# Shaping a minibinder for an RlpA-like barrel

The target is an RlpA-like protein double-psi beta-barrel domain-containing protein from Dothideomycetes.

Target sequence: MQFLAIATLFGLAVATPMVEKRGPTHNGIATYYTQNGNAGSCGEYHNDGDYIVAISQQKPFTYNAHCGQTVTIKNTGGGGGDNHGVGRTINARVVDTCPECDPNHLDLSTGAFKALAGELQPLGQFNIEWHLN

Starting binder sequence: MLTLEEIRALPSSLILTEEEAEAIGNRARELVLEENPDAFVEKKKRYLPGNRKALNVYVYIPGPDGEPVKEIDRFELRIQ

Modelled complex:
């Protein structure tokens, strides 16, 4: 597939974007959790400062179906306090299951939550747009 | 000693220490495994807006014939 940059002498040379396999876009909320020295449902130990997430077990997801997949997460604002990271995007890895989460809700490690939003409390939750990669 | 019925009946307004929540969670695991030895139990600490915190206990059993594991019970133990 070939495209030319649009910056020059003739009409747009548009590179066909590389078609990447990614999941559908979800719009929901982020909360956070800690492992407390326990392995997550995927069977791995992680530091809570790592960029890791727990994903819903409700349709279209199931328990442990996505272990090891990465997720791209964008802070879209909102929350219960000062959200210092509106517009930020990170990549994180699915390593756990969130039984409390509806399908659009991600439960983030403290590291991922801080990276996206700055502080844990009083914010506590905020809005996200995300997809599995 | 608490029974599973009494653990399920704990009011949501009851705030436990971390130590009490862990003890009750461990007791719940014992009782579940006595009743259903094929079960397994996961405990997760949850943090919610307004500085709220709970130790949640989830009970799963294997699914039949390659079906996914099934959650059959859960308990929320408020710490804050």
């Amino acid at each position: 597939m070939q495209f030319l940059a649009i910056a020059t002498l003739f009409g747009l040379a548009v590179a066909t974007p590389m078609v990447e396999k990614r999941g559908p876009t979800h719009n929901g909320i982020a909360t956070y959790y800690t492992q407390n020295g326990n392995a997550g449902s995927c069977g791995e130990y992680h530091n809570d400062g790592d960029y890791i997430v727990a994903i819903s077990q409700q349709k279209p997801f199931t328990y442990n179906a996505h272990c090891g997949q990465t997720v791209t997460i964008k802070n879209t604002g909102g929350g219960g306090g000062d959200n210092h990271g509106v517009g930020r995007t990170i990549n994180a890895r699915v390593v756990d299951t969130c039984p409390e989460c509806d399908p659009n809700h991600l439960d983030l490690s403290t590291g991922a939550f801080k990276a996206l939003a700055g502080e844990l409390q009083p914010l506590g939750q905020f809005n996200i747009e995300w997809h599995l990669n | 000693m608490l029974t599973l019925e009494e653990i399920r009946a704990l009011p949501s307004s009851l705030i436990l220490t971390e130590e009490e929540a862990e003890a009750i969670g461990n007791r719940a695991r014992e009782l579940v495994l006595e009743e259903n030895p094929d079960a397994f139990v996961e405990k997760k600490k949850r943090y919610l807006p307004g500085n709220r915190k709970a130790l949640n206990v989830y009970v799963y059993i294997p699914g039949p014939d390659g079906e996914p594991v099934k959650e059959i019970d859960r308990f929320e133990l408020r710490i804050q």

All structures and binding changes here come from a model's predictions of the interface, and none is measured.

## The binder's first and third strands

What happens when the binder takes K45L in its first strand and V69E in its third? Predicted affinity falls sharply. In the starting design, Lys45 rests against the target's Asn36, and Val69 against its Tyr63. The candidate cannot be placed reliably, so no new contacts explain the fall, and the starting design remains the baseline.

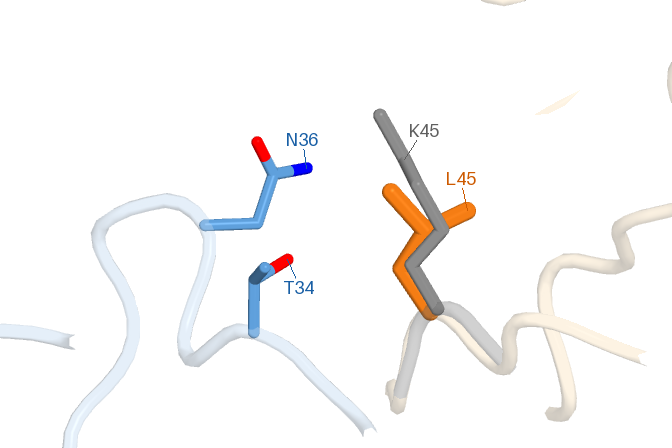
K45L beside the target's Thr34 and Asn36, with the old side chain gray, the new one orange and target residues blue. Each close-up shows one of several predicted models, with close polar atoms joined by dashes; some don't hold up in repeat predictions, and the text doesn't count them.

How do the same strands respond to K45N and E71F? Predicted affinity is much higher, and this candidate becomes the baseline. Asn45 trades the contact with target Asn36 for hydrogen bonding to target Thr34, including a backbone-to-backbone link. Glu71 bonds to the target's Gln57, whereas Phe71 lies against its Pro99. Backbone pairing can align a strand, and aromatic rings sit well on proline, so either replacement could contribute.

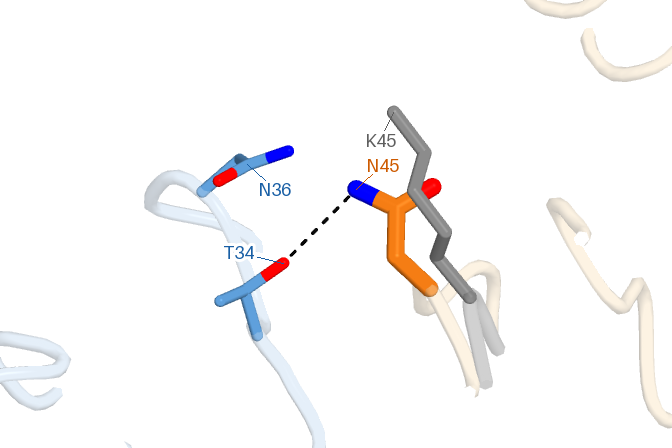
K45N near the target's Thr34 and Asn36.

## The binder's first two strands and their connecting loop

What follows from Y47E in the first strand and P49S in the loop? The pair is predicted to be severely damaging. Baseline Tyr47 covers the target's Tyr32, Tyr33 and Thr34, while Pro49 meets its Gly124 and Gln125. No dependable binding arrangement emerges, perhaps because a broad ring and a rigid loop residue disappear together.

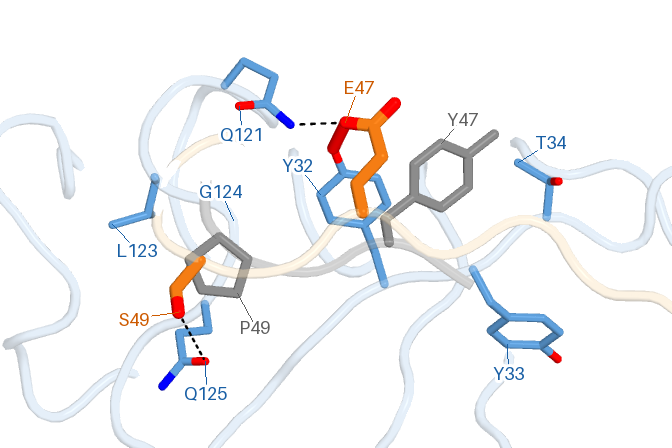
Y47E and P49S with target residues including Tyr32, Tyr33, Thr34, Gly124 and Gln125.

How does N45L fare alongside Y60R in the second strand? This candidate underperforms badly in silico, and its position on the target is uncertain. Leucine lacks the polar side chain that Asn45 offers near target Thr34. Arginine puts a flexible, charged group where Tyr60 lies against the target's Tyr63 and Pro99.

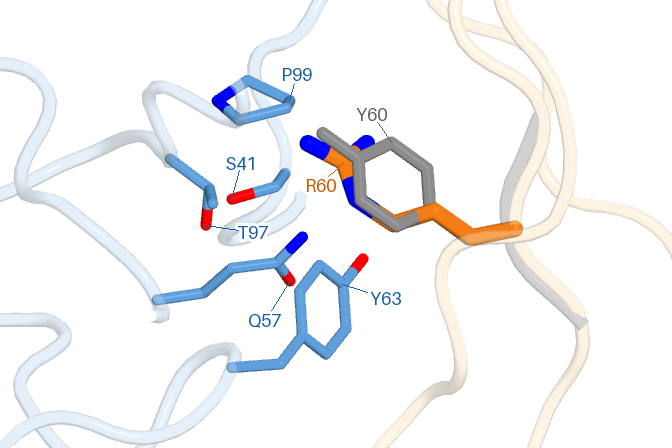
Y60R laid onto the baseline's pose, near the target's Gln57, Tyr63 and Pro99.

What if the first strand takes E42L and R46Y? The predicted effect is strongly negative. Glu42 hydrogen-bonds to target Gln35, but Leu42 only grazes the target's Ser41, Thr97 and Pro99. Arg46 forms a salt bridge with target Glu100, while Tyr46 finds no lasting partner. Any relief from removing Glu42's negative charge near target Asp96 seems outweighed.

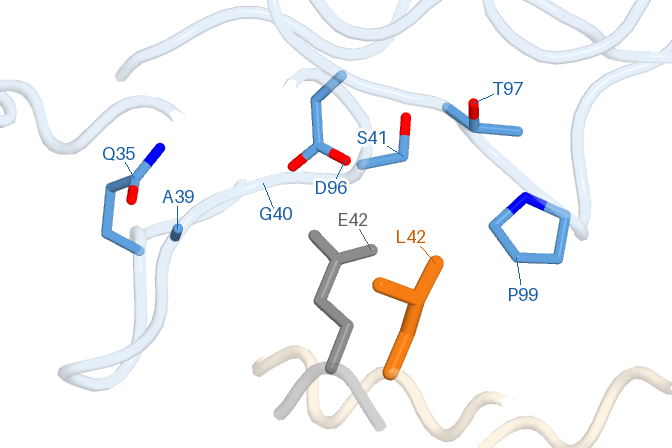
E42L among target residues including Gln35, Ser41, Asp96, Thr97 and Pro99.

Where do K44R and Y60K take the binder? Predicted affinity is lower. Like Lys44, Arg44 touches the target's Tyr33, forms a salt bridge with its Asp96 and bonds to its Thr97 backbone, though contact with its Gln35 goes. Lys60 merely brushes target Tyr63 and leaves target Pro99, making the lost ring a plausible cause.

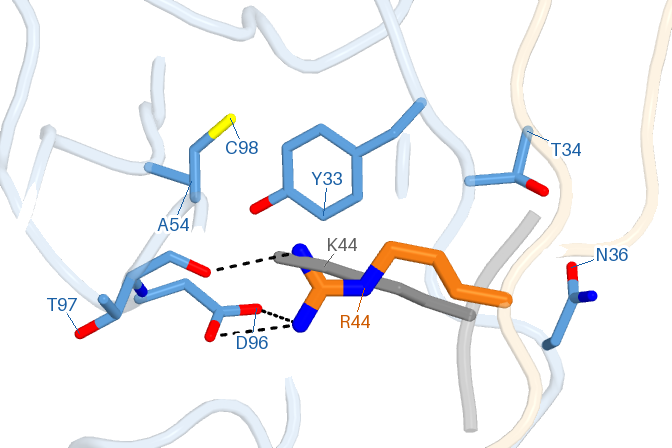
K44R near the target's Tyr33, Asp96 and Thr97.

And if Y60R comes with Y47H? Predicted affinity drops steeply, and the model settles on no trustworthy placement. Histidine offers a smaller ring to the target's Tyr32–Thr34 strand, while arginine removes the ring facing its Tyr63 and Pro99. Their separate costs are unknown.

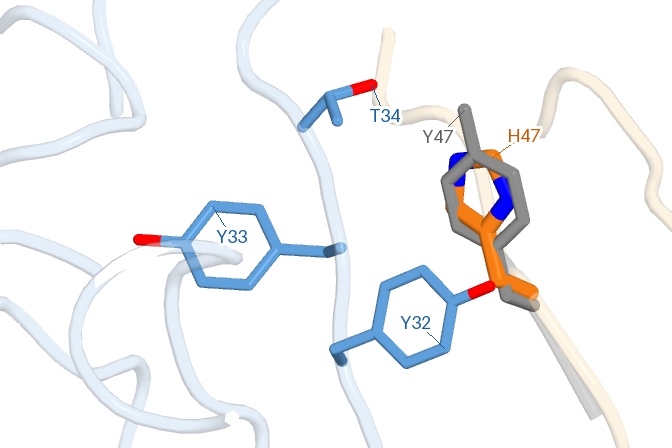
Y47H beside the target's Tyr32, Tyr33 and Thr34.

What do R46E and the loop replacement P49H do together? They are predicted to be highly damaging. Glu46 puts a negative charge where arginine pairs with target Glu100, and His49 removes the proline beside the target's Gly124 and Gln125. Repulsion or a looser loop could be responsible, but the modelled complex is too uncertain to tell.

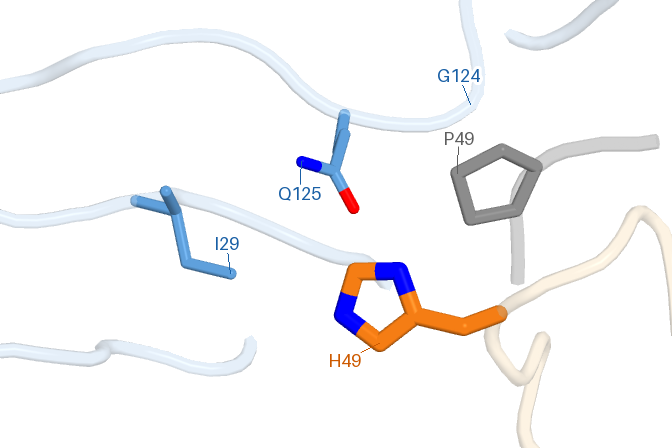
P49H laid onto the baseline's pose, with the target's Ile29, Gly124 and Gln125.

## Around the target's Thr34, Tyr63 and Pro99

How does N45L behave when paired with F71M? Predicted affinity is far lower. Leu45 leans on target Asn36 in place of hydrogen bonding to Thr34, and Met71 only skims the target's Gln57 and Pro99, where Phe71 sits against the proline. Binder Lys44 also loses its packing on the target's Tyr33 and Gln35.

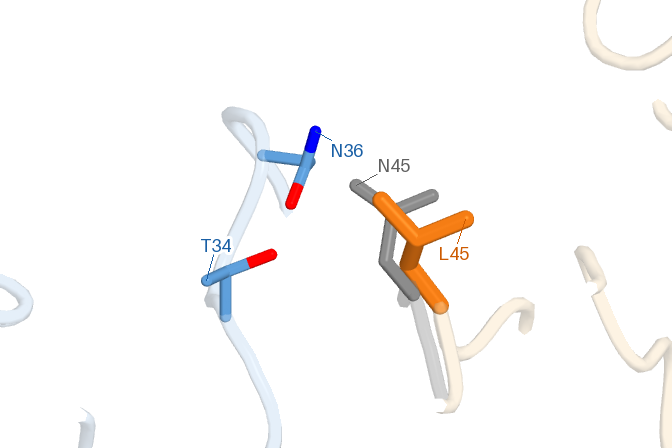
N45L near the target's Thr34 and Asn36.

What comes of Y60W and V69M, on neighboring binder strands? Predicted affinity rises, and both replacements join the baseline. Trp60 keeps tyrosine's contacts with the target's Tyr63 and Pro99 and also reaches its Gln57 and Thr97. Met69 touches target Tyr63, as valine does. Tryptophan's wider ring may explain the gain, although the replacements are not tested apart.

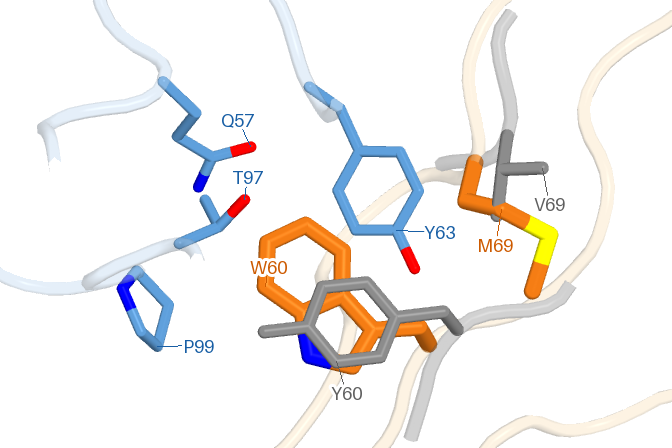
Y60W and V69M with the target's Gln57, Tyr63, Thr97 and Pro99.

## The binder's sheet and flanking loops

What is the effect of L48N and P49Q, where the first strand enters the loop? The candidate underperforms the new baseline in silico. Leu48's backbone hydrogen bond to target Gln121 gives way to a faint touch from Asn48. Gln49 retains proline's contact with target Gln125 but not Gly124, suggesting a less snug loop.

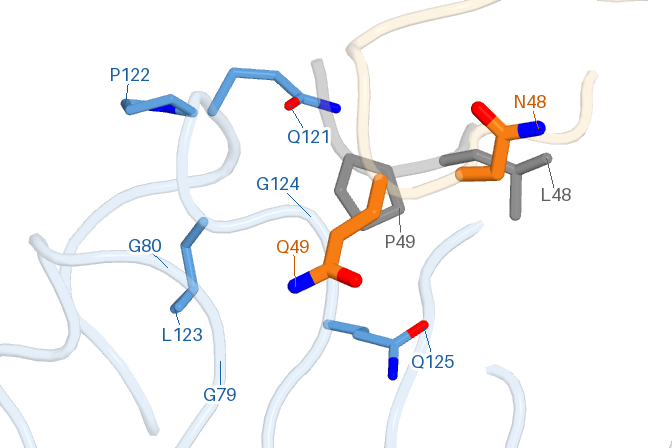
L48N and P49Q near the target's Gln121, Gly124 and Gln125.

How about F40Y in the first strand and P68M in the loop before the third? Predicted affinity falls a long way. Phe40 lies against the target's Gly40 and Ser41, whereas Tyr40 makes only glancing contact with its Gly40 and Tyr63. Met68 keeps proline's contact with target Thr62 and adds Tyr63. The extra hydroxyl or a more flexible loop may shift the binder, whose Tyr47 loses its hydrogen bond to target Thr34.

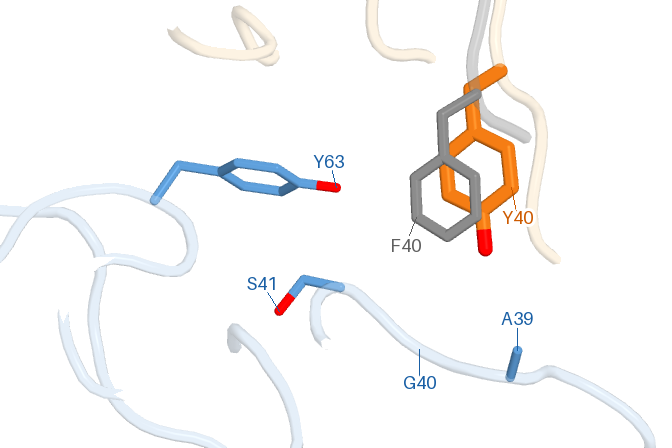
F40Y beside the target's Ala39, Gly40, Ser41 and Tyr63.

What changes with Y47F and M69E? The predicted effect is negative. Phe47 still covers the target's Tyr32–Thr34 stretch and gains a backbone bond to Tyr32, but the hydrogen bond to Thr34 is gone. Glu69 stays against target Tyr63, now presenting a charge to that ring. Either the missing hydroxyl or the added charge could matter.

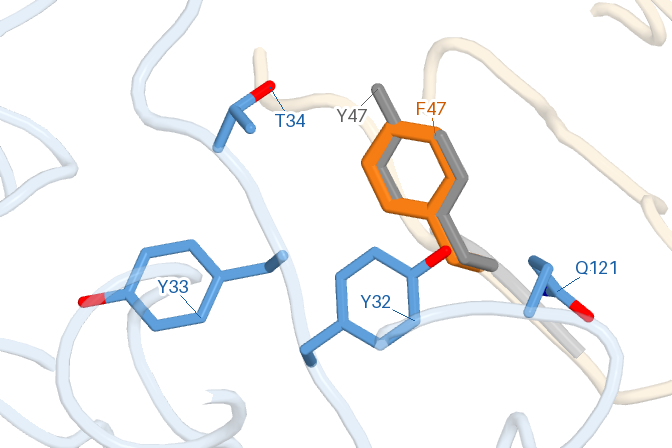
Y47F with the target's Tyr32, Tyr33, Thr34 and Gln121.

How does L48N fare with M69L? Predicted affinity is much lower. Asn48 preserves the backbone bond to target Gln121, and Leu69 still meets target Tyr63, so the local contacts do not explain the result. Elsewhere, binder Glu42 and Lys44 lose touch with target Gln35, while new hydrogen bonds reach the target's Asn36 and Asn38.

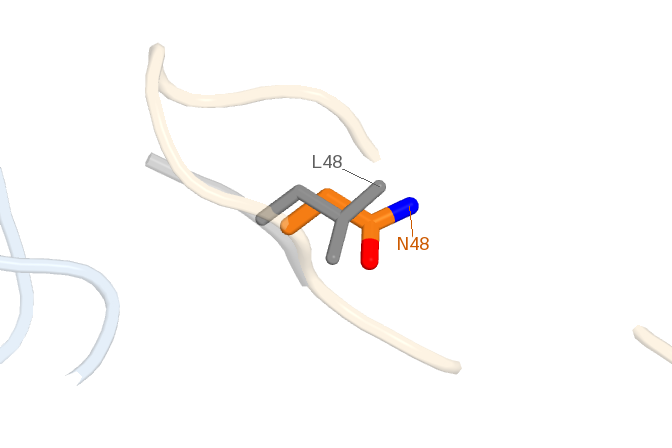
L48N, with no target residue close enough to draw.

What happens with F40Q and the second-strand replacement Y58H? The combination is predicted to be very damaging. Gln40 holds no stable contact in place of phenylalanine's with the target's Gly40 and Ser41. His58 keeps tyrosine's packing on the target's Pro99 and Glu100 and adds a hydrogen bond to the latter. This points toward binder position 40 without proving it responsible.

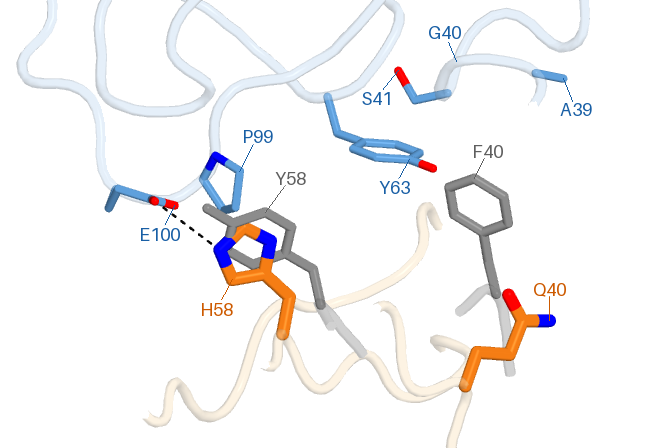
F40Q and Y58H near the target's Gly40, Ser41, Pro99 and Glu100.

What do L48K in the first strand and N56L in the second bring? They are predicted to be advantageous, and both are carried forward. Lys48 makes the same backbone bond to target Gln121 as leucine, and Leu56, like asparagine, hardly reaches target Glu100. Binder Arg46 even loses its salt bridge to Glu100, so the contacts leave this gain unexplained.

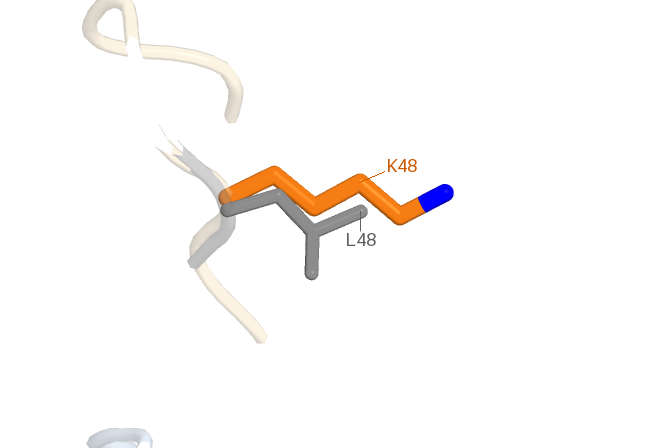
L48K, with no target residue near enough to appear.

## The whole interface

The best design combines K45N, L48K, N56L, Y60W, V69M and E71F. Its interface is modelled with confidence, and its predicted affinity is far higher than the starting binder's.

Final binder sequence: MLTLEEIRALPSSLILTEEEAEAIGNRARELVLEENPDAFVEKKNRYKPGNRKALLVYVWIPGPDGEPMKFIDRFELRIQ

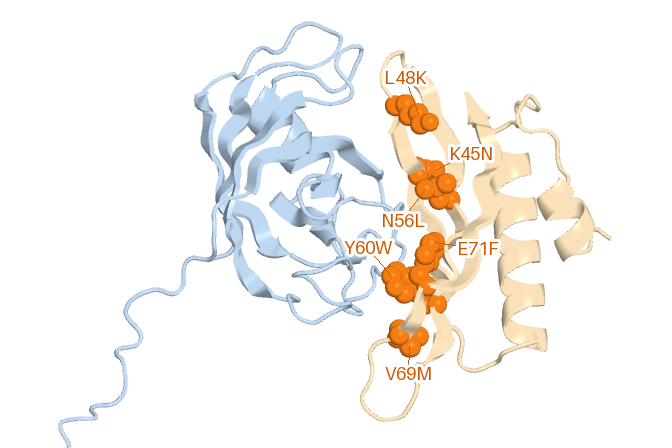
The final complex, with the target pale blue, the binder pale orange and side chains that differ from the start as orange spheres.

Along the target's Tyr32–Thr34 strand, the predictions favor hydrogen bonding from binder Asn45 and a hydroxyl-bearing ring from Tyr47. Around the target's Tyr63 and Pro99, they favor broad aromatic and nonpolar side chains, supplied by binder Trp60, Met69 and Phe71 beside the original Tyr58. They also favor keeping binder Phe40 against the target's Gly40 and Ser41, and Pro49 against its Gly124 and Gln125. Binder Lys44 and Arg74 supply positive partners for the target's Asp96 and Glu100.

The predictions disfavor candidates with leucine at binder position 45, a positive charge at 60 or glutamate at 69, and those that give up Phe40, Arg46, Tyr47 or Pro49. Because every candidate carries paired replacements, these preferences are firmer for the combinations than for any single residue.